Biochemist: This site mixes exposed tryptophan, leucine and methionine side chains with acidic and basic ones, so a binder has to cover greasy surface while accommodating charges right beside it. The target is a bacterial nucleotidyltransferase substrate binding protein of the TIGR01987 family, and the binder is an 84-residue helical minibinder.

Target: MENLDVRWKQRFDNFKKAFAQLDKAVLQGDFNELERQGLIKSFEYTYELAWNTMRDFLIQKWNVDLMGSKDTIRLAFNLSLIDDGEVWMEMVKSRNLTSHTYNMETASFVENDIERKYHLAFKKLIARFDSEE

Starting binder: GDEEQLREMQRVLRRLRRRIKAAKEAGADPKRVAELGKLAKFAQQEIEEFLGQSAEERKLRRKMIRKLLAQIKKEVEELEREVQ

The predicted pose of the binder on its target:
Amino acid sequence: MENLDVRWKQRFDNFKKAFAQLDKAVLQGDFNELERQGLIKSFEYTYELAWNTMRDFLIQKWNVDLMGSKDTIRLAFNLSLIDDGEVWMEMVKSRNLTSHTYNMETASFVENDIERKYHLAFKKLIARFDSEE
Amino acid sequence: GDEEQLREMQRVLRRLRRRIKAAKEAGADPKRVAELGKLAKFAQQEIEEFLGQSAEERKLRRKMIRKLLAQIKKEVEELEREVQ
């Protein structure tokens, strides 16, 4: 029977695979509208895996309940698992926007933030989790 | 009501923070004291946001906060045993 330590590590593996696809897309650059939609979809998937990896890790370490991404990010920041809490809270907003209000202007803002801020935040979190393995 | 539940959670957390401080002064492991302090800060933040939630969210959040306080209490008791 798998324990919680194995669960966060399995999710972390999937997070790294998702990030690798996002990373390739970011390095390509110069997105048309269809490619931008693909980049945003890749961000959504990577983000969901990222915060759930944080949640699984924190639950395993502290035996706490975490209700969603905001609680998870807040605890992660308080415990110094991440140092860029404001960027992660921006991701929460961007994820919500892509789910409820999607237009060309919103897509452009989210694309820019993925390239300039969110990609780096994922990379830093991966490095932090690699040090925990 | 919800306001009385809020005051109860605040009282529990204040007592736990005092016990953490006392354990620190008694020579408890500073790394564990620091980690419990950070967890207590998180608990305070969750309690402060409690009344701002919908009624359904308050029910779930109350359960989450109480579990968190119980975990902090467990860790404090272990810390106190180590400095006895």
């Amino acid at each position: 029977m798998e324990n919680l330590d194995v669960r966060w590590k399995q999710r972390f593996d999937n997070f790294k695979k998702a990030f690798a696809q996002l990373d390739k897309a970011v390095l390509q650059g110069d997105f048309n509208e269809l490619e931008r939609q693909g980049l945003i979809k890749s961000f959504e998937y990577t983000y969901e895996l990222a915060w759930n990896t944080m949640r699984d890790f924190l639950i395993q370490k502290w035996n706490v309940d975490l209700m969603g991404s905001k609680d998870t990010i807040r605890l992660a920041f308080n415990l110094s698992l991440i140092d860029d809490g404001e960027v992660w809270m921006e991701m929460v907003k961007s994820r919500n926007l892509t789910s409820h209000t999607y237009n060309m202007e919103t897509a452009s803002f989210v694309e820019n933030d993925i390239e300039r801020k969110y990609h780096l935040a994922f990379k830093k979190l991966i490095a932090r989790f690699d040090s925990e393995e | 009501g919800d306001e009385e539940q809020l005051r109860e959670m605040q009282r529990v957390l204040r007592r736990l923070r005092r016990r953490i401080k006392a354990a620190k002064e008694a020579g408890a492991d500073p790394k564990r004291v620091a980690e419990l302090g950070k967890l207590a800060k998180f608990a305070q933040q969750e309690i402060e946001e409690f009344l701002g939630q919908s009624a359904e969210e308050r029910k779930l959040r109350r359960k989450m906060i109480r579990k968190l306080l119980a975990q902090i209490k467990k860790e404090v008791e272990e810390l106190e045993r180590e400095v006895q």

Structural biologist: Nothing here is measured; both the structures and the effects on binding are computed predictions.

Biochemist: Is the E46L mutant going to bind the target worse than the starting design?

Structural biologist: No, it is predicted to bind better, and it becomes the working design. Glu46, in binder helix 2, forms a salt bridge with target Arg74 but also sits near target Asp71. Leucine only grazes both. Relief from acid-to-acid repulsion may outweigh the lost bridge. Binder Glu35 also gains a salt bridge to target Lys61, and binder Met64 now rests against target Asp71.

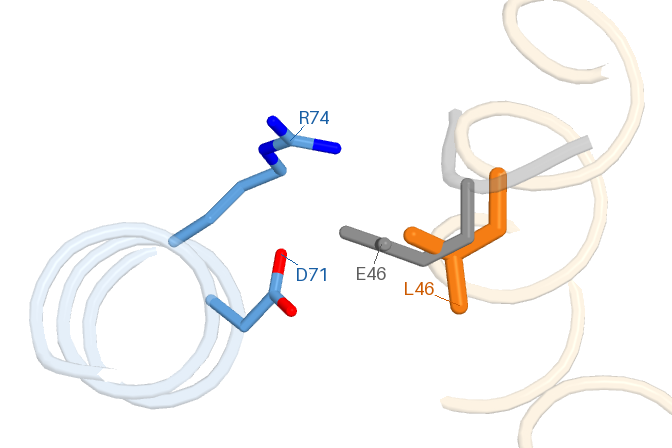
E46L beside target Asp71 and Arg74, with the old side chain gray, the new one orange and target residues blue. The close-ups each come from a single predicted structure, whose polar contacts are dashed; the description keeps to bonds found in a majority of the models.

Biochemist: Does L68I make the binder stick better?

Structural biologist: No, predicted binding stays roughly where it is. Leu68, in binder helix 3, just brushes target Val64. Isoleucine sits more snugly against it without a clear benefit, so leucine stays.

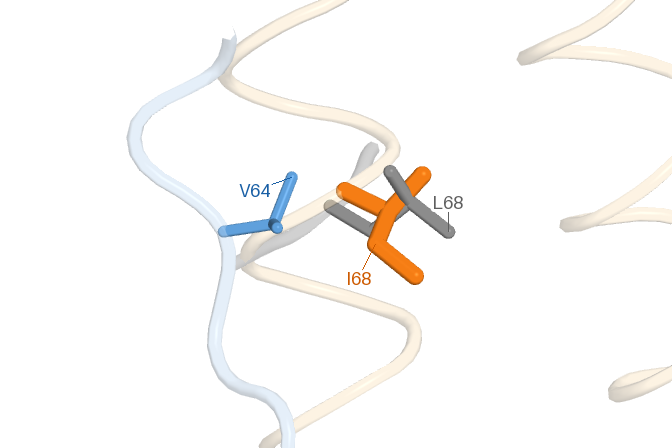
L68I beside target Val64.

Biochemist: Would swapping the working design for the L39V mutant be an improvement?

Structural biologist: No, the prediction is a lateral change. Leu39, in binder helix 2, lies against target Trp62. Valine keeps that contact and adds target Leu79, while other contacts reshuffle. Either nonpolar side chain seems to suit this patch, and Leu39 is retained.

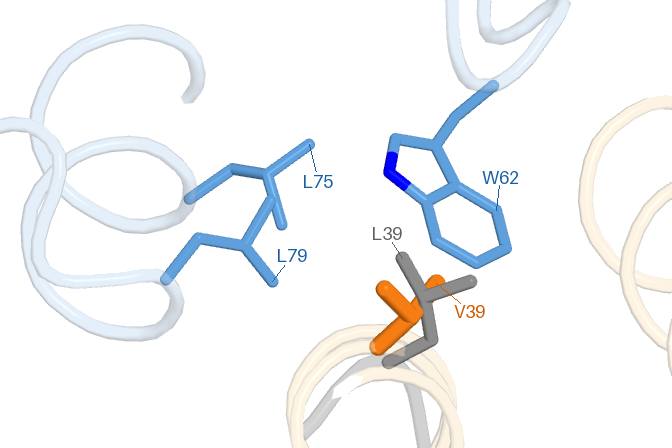
L39V with target Trp62, Leu75 and Leu79.

Biochemist: Suppose I say L46A would impair recognition of the target. True?

Structural biologist: True, recognition is predicted to suffer, so Leu46 stays. Alanine loses leucine's light touch on target Asp71 and Arg74, and the contacts that binder Glu35 and Met64 gain with leucine disappear. Alanine is uncharged too, so leucine's bulk probably contributes something beyond removing the acid.

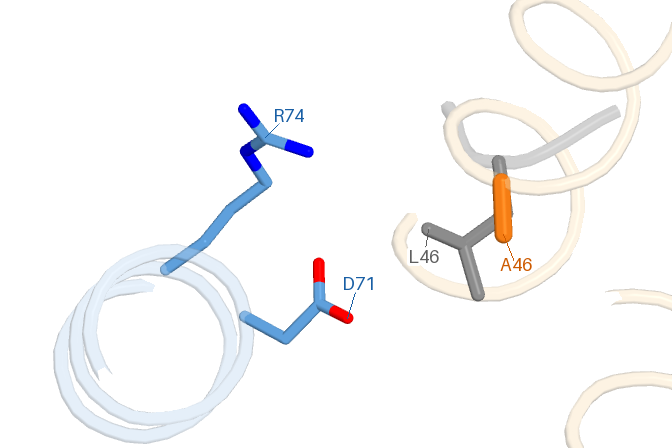
L46A beside target Asp71 and Arg74.

Biochemist: True or false: L39R makes this a weaker binder.

Structural biologist: True, it is predicted to be far weaker, and the mutation is dropped. The mutant has no reliable placement on the target, so I cannot describe new contacts. A long, charged arginine presumably fits poorly against target Trp62, where leucine and valine both serve.

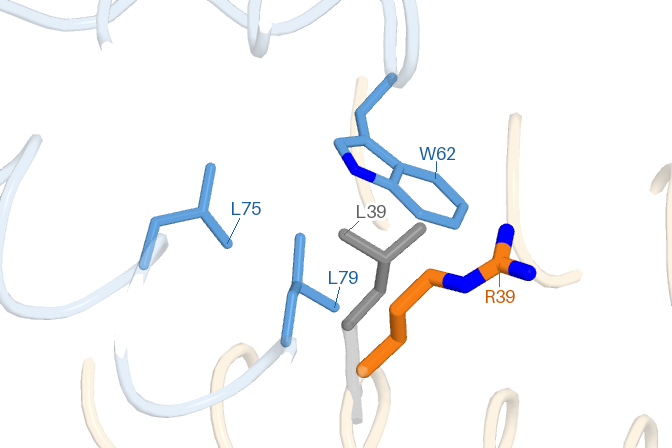
L39R with target Trp62, Leu75 and Leu79.

Biochemist: Is the M64Q mutant going to bind worse?

Structural biologist: No, better in the prediction, and the mutation joins E46L in the working design. Met64, in binder helix 3, leans on target Asp65, Leu66 and Asp71. Glutamine lies against target Asp65 and Met67, and hydrogen-bonds to the Asp65 backbone and to Asp71. Its amide apparently satisfies polar groups that methionine can only cover.

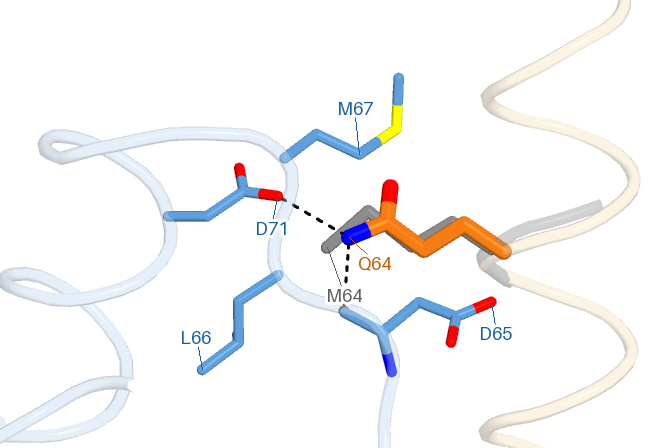
M64Q among target Asp65, Leu66, Met67 and Asp71.

Biochemist: What is your view of F42E: does it tighten binding?

Structural biologist: No, computed binding is far worse, so Phe42 stays. From binder helix 2, its ring spans target Leu66, Asp71, Arg74 and Leu75. With glutamate, no trustworthy complex emerges. The likely cost is losing broad nonpolar packing while bringing an acid near target Asp71.

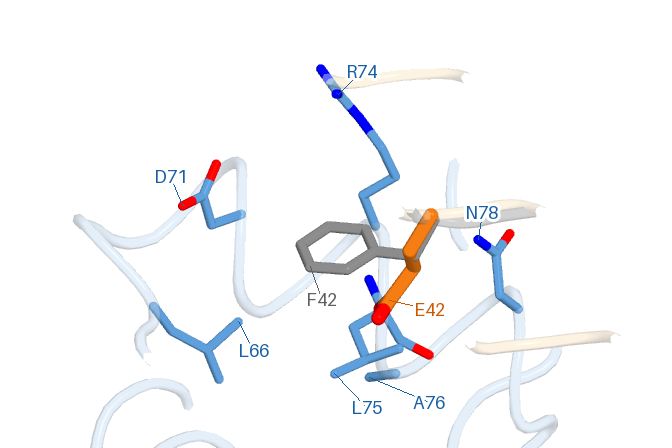
F42E laid onto the working design's pose, with target Leu66, Asp71, Arg74 and Leu75.

Biochemist: Would moving to the L68S mutant improve our hit?

Structural biologist: No, it is a large predicted setback, with no dependable bound arrangement, and we keep leucine. Its faint contact with target Val64 hardly explains that. Since isoleucine is tolerated, a bulky nonpolar residue here may support the binder's own helical packing.

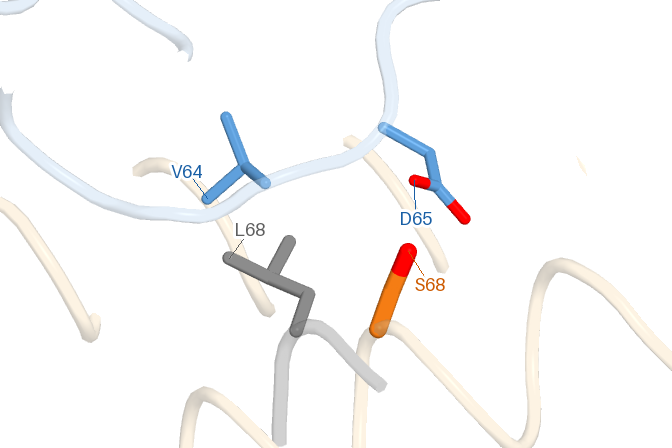
L68S laid onto the working design's pose, with target Val64 and Asp65.

Biochemist: E77D would impair recognition. Is that true?

Structural biologist: Not true; modelled recognition holds steady. Neither acid makes a lasting target contact from this spot in binder helix 3, and Glu77 remains.

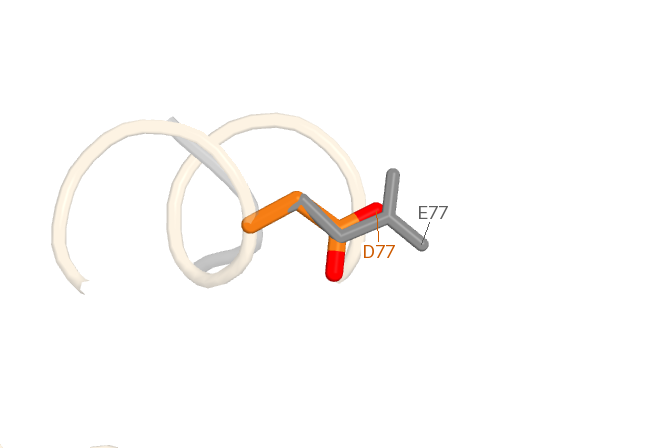
E77D, with no target residue close enough to draw.

Biochemist: True or false: K41T weakens binding.

Structural biologist: False; predicted binding barely shifts. Lysine and threonine both only skim target Asn78 from binder helix 2, so little seems at stake. Lys41 stays.

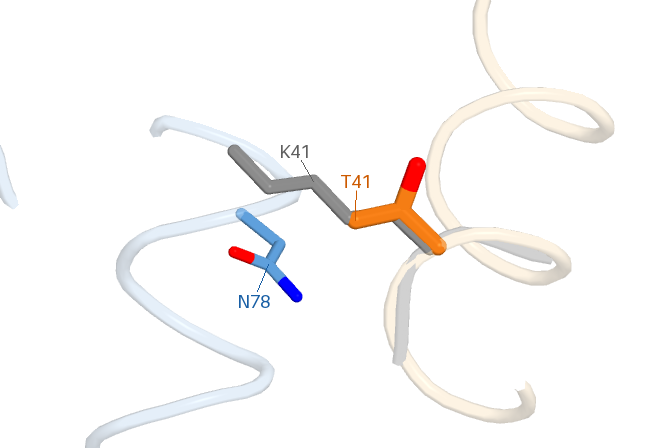
K41T beside target Asn78.

Biochemist: Will the V12T mutant bind worse?

Structural biologist: No, it is expected to bind about equally. Position 12 is in binder helix 1, where neither residue keeps contact with the target. We retain valine.

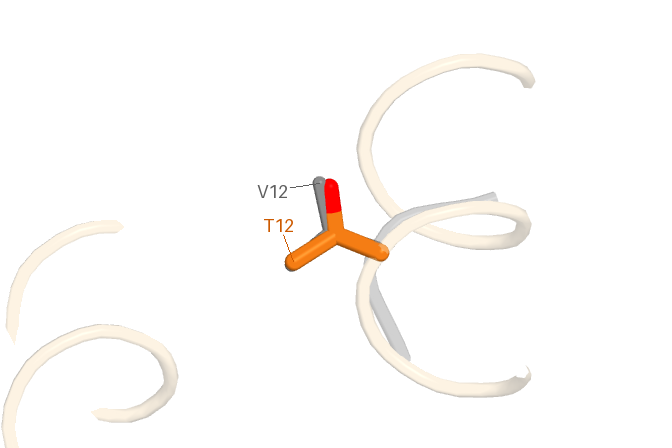
V12T, with no target residue near enough to show.

Biochemist: Does K38G help the binder stick?

Structural biologist: Yes, predicted binding improves greatly, and the working design takes this mutation too. Lys38, in binder helix 2, presses on target Asn78 and Leu79, whereas glycine scarcely reaches them or target Leu75. Binder Leu39 now meets target Leu79, and binder Gln71 shifts from target Trp62 to Asn63. Glycine usually costs helix stability, so I infer that clearing away a long, charged side chain repays that by letting the surfaces fit better.

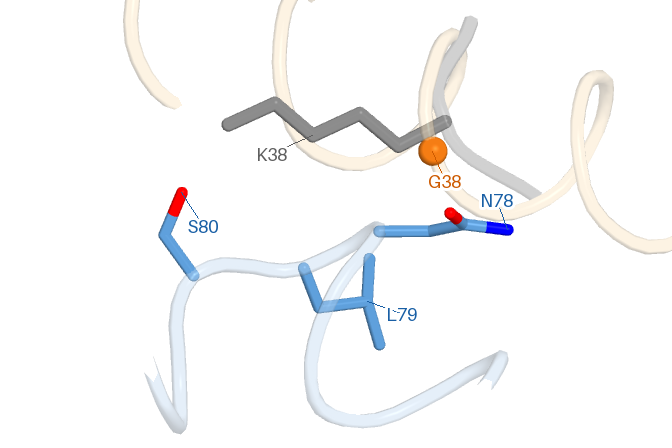
K38G beside target Asn78, Leu79 and Ser80.

Biochemist: Would trading this working design for its K41Q mutant be a step up?

Structural biologist: No, a step sideways in the prediction. Binder Lys41 now rests on target Asn78, and glutamine does the same. The charge seems unimportant, and lysine stays.

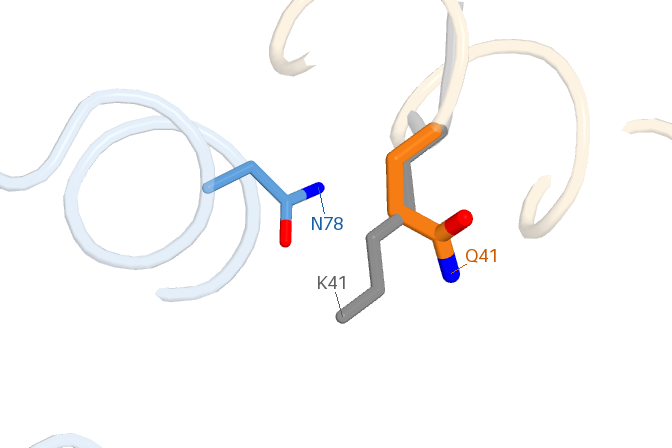
K41Q beside target Asn78.

Biochemist: Is it true that L36A would impair recognition?

Structural biologist: No, computed recognition is about level. Neither leucine nor alanine holds a target contact from this position in binder helix 2. Leu36 is kept.

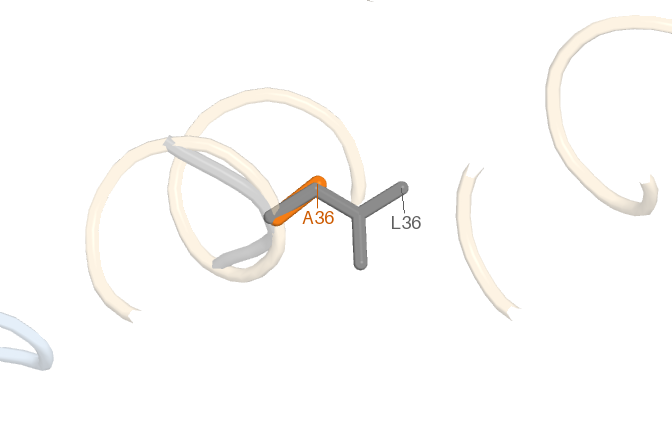
L36A, with no target residue within drawing range.

Biochemist: True or false: R61P gives a weaker binder.

Structural biologist: True, predicted binding weakens, so arginine stays. Arg61, in binder helix 3, lies along target Met67 and forms a salt bridge with target Asp71. Proline loses both and may distort the helix as well. Binder Glu49 also ends up near the like charge of target Asp71. This mutant cannot separate those costs.

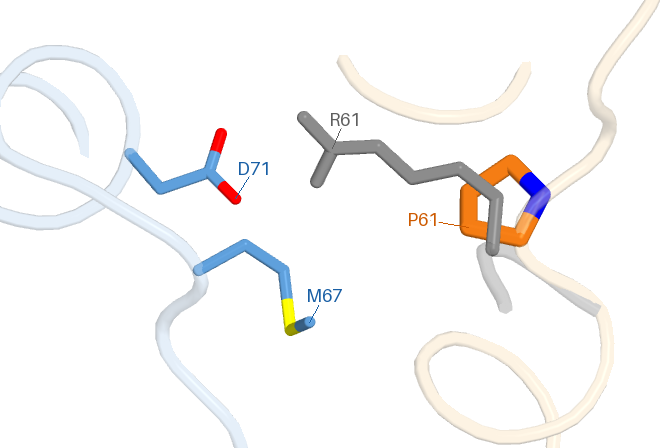
R61P beside target Met67 and Asp71.

Biochemist: Is the E35Q mutant going to bind worse?

Structural biologist: No, about equally by prediction. Glutamine, in binder helix 2, gives up the salt bridge to target Lys61 but still lies against target Trp62, suggesting that the bridge adds little. Glu35 remains.

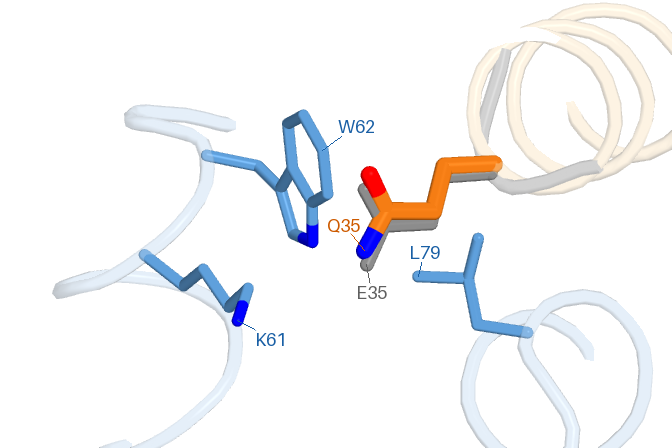
E35Q with target Lys61, Trp62 and Leu79.

Biochemist: Which design comes out best overall?

Structural biologist: The one carrying E46L, M64Q and K38G, which is predicted to bind far better than the start.

Its sequence: GDEEQLREMQRVLRRLRRRIKAAKEAGADPKRVAELGGLAKFAQQLIEEFLGQSAEERKLRRKQIRKLLAQIKKEVEELEREVQ

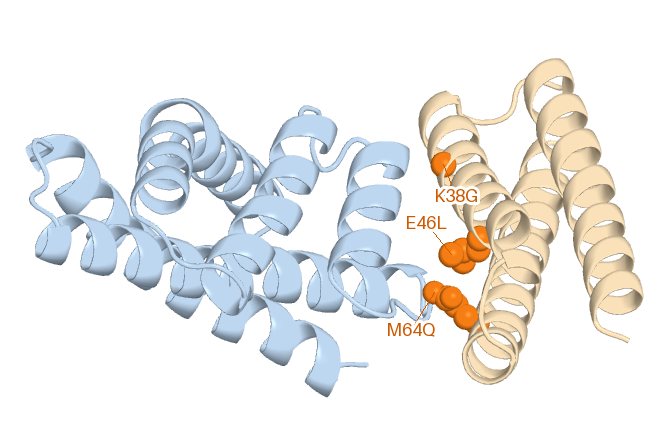
The final complex, with the target pale blue, the binder pale orange and side chains that differ from the start as orange spheres.

Biochemist: So what does this target want from a binder?

Structural biologist: The predictions favor nonpolar packing from binder helix 2: phenylalanine at 42 over target Leu66 and Leu75, and leucine or valine at 39 against target Trp62 and Leu79. They prefer glycine to lysine at binder position 38, and leucine to glutamate or alanine at 46. From helix 3 they favor polar partners, with Gln64 hydrogen-bonding to the target's Asp65 backbone and Asp71, and Arg61 pairing with that same Asp71. Binder position 68 does well with leucine or isoleucine despite its modest contact.

On the binder, they argue against arginine at 39, glutamate at 42, proline at 61 and serine at 68, while the mutations at 12, 35, 36, 41 and 77 make little predicted difference.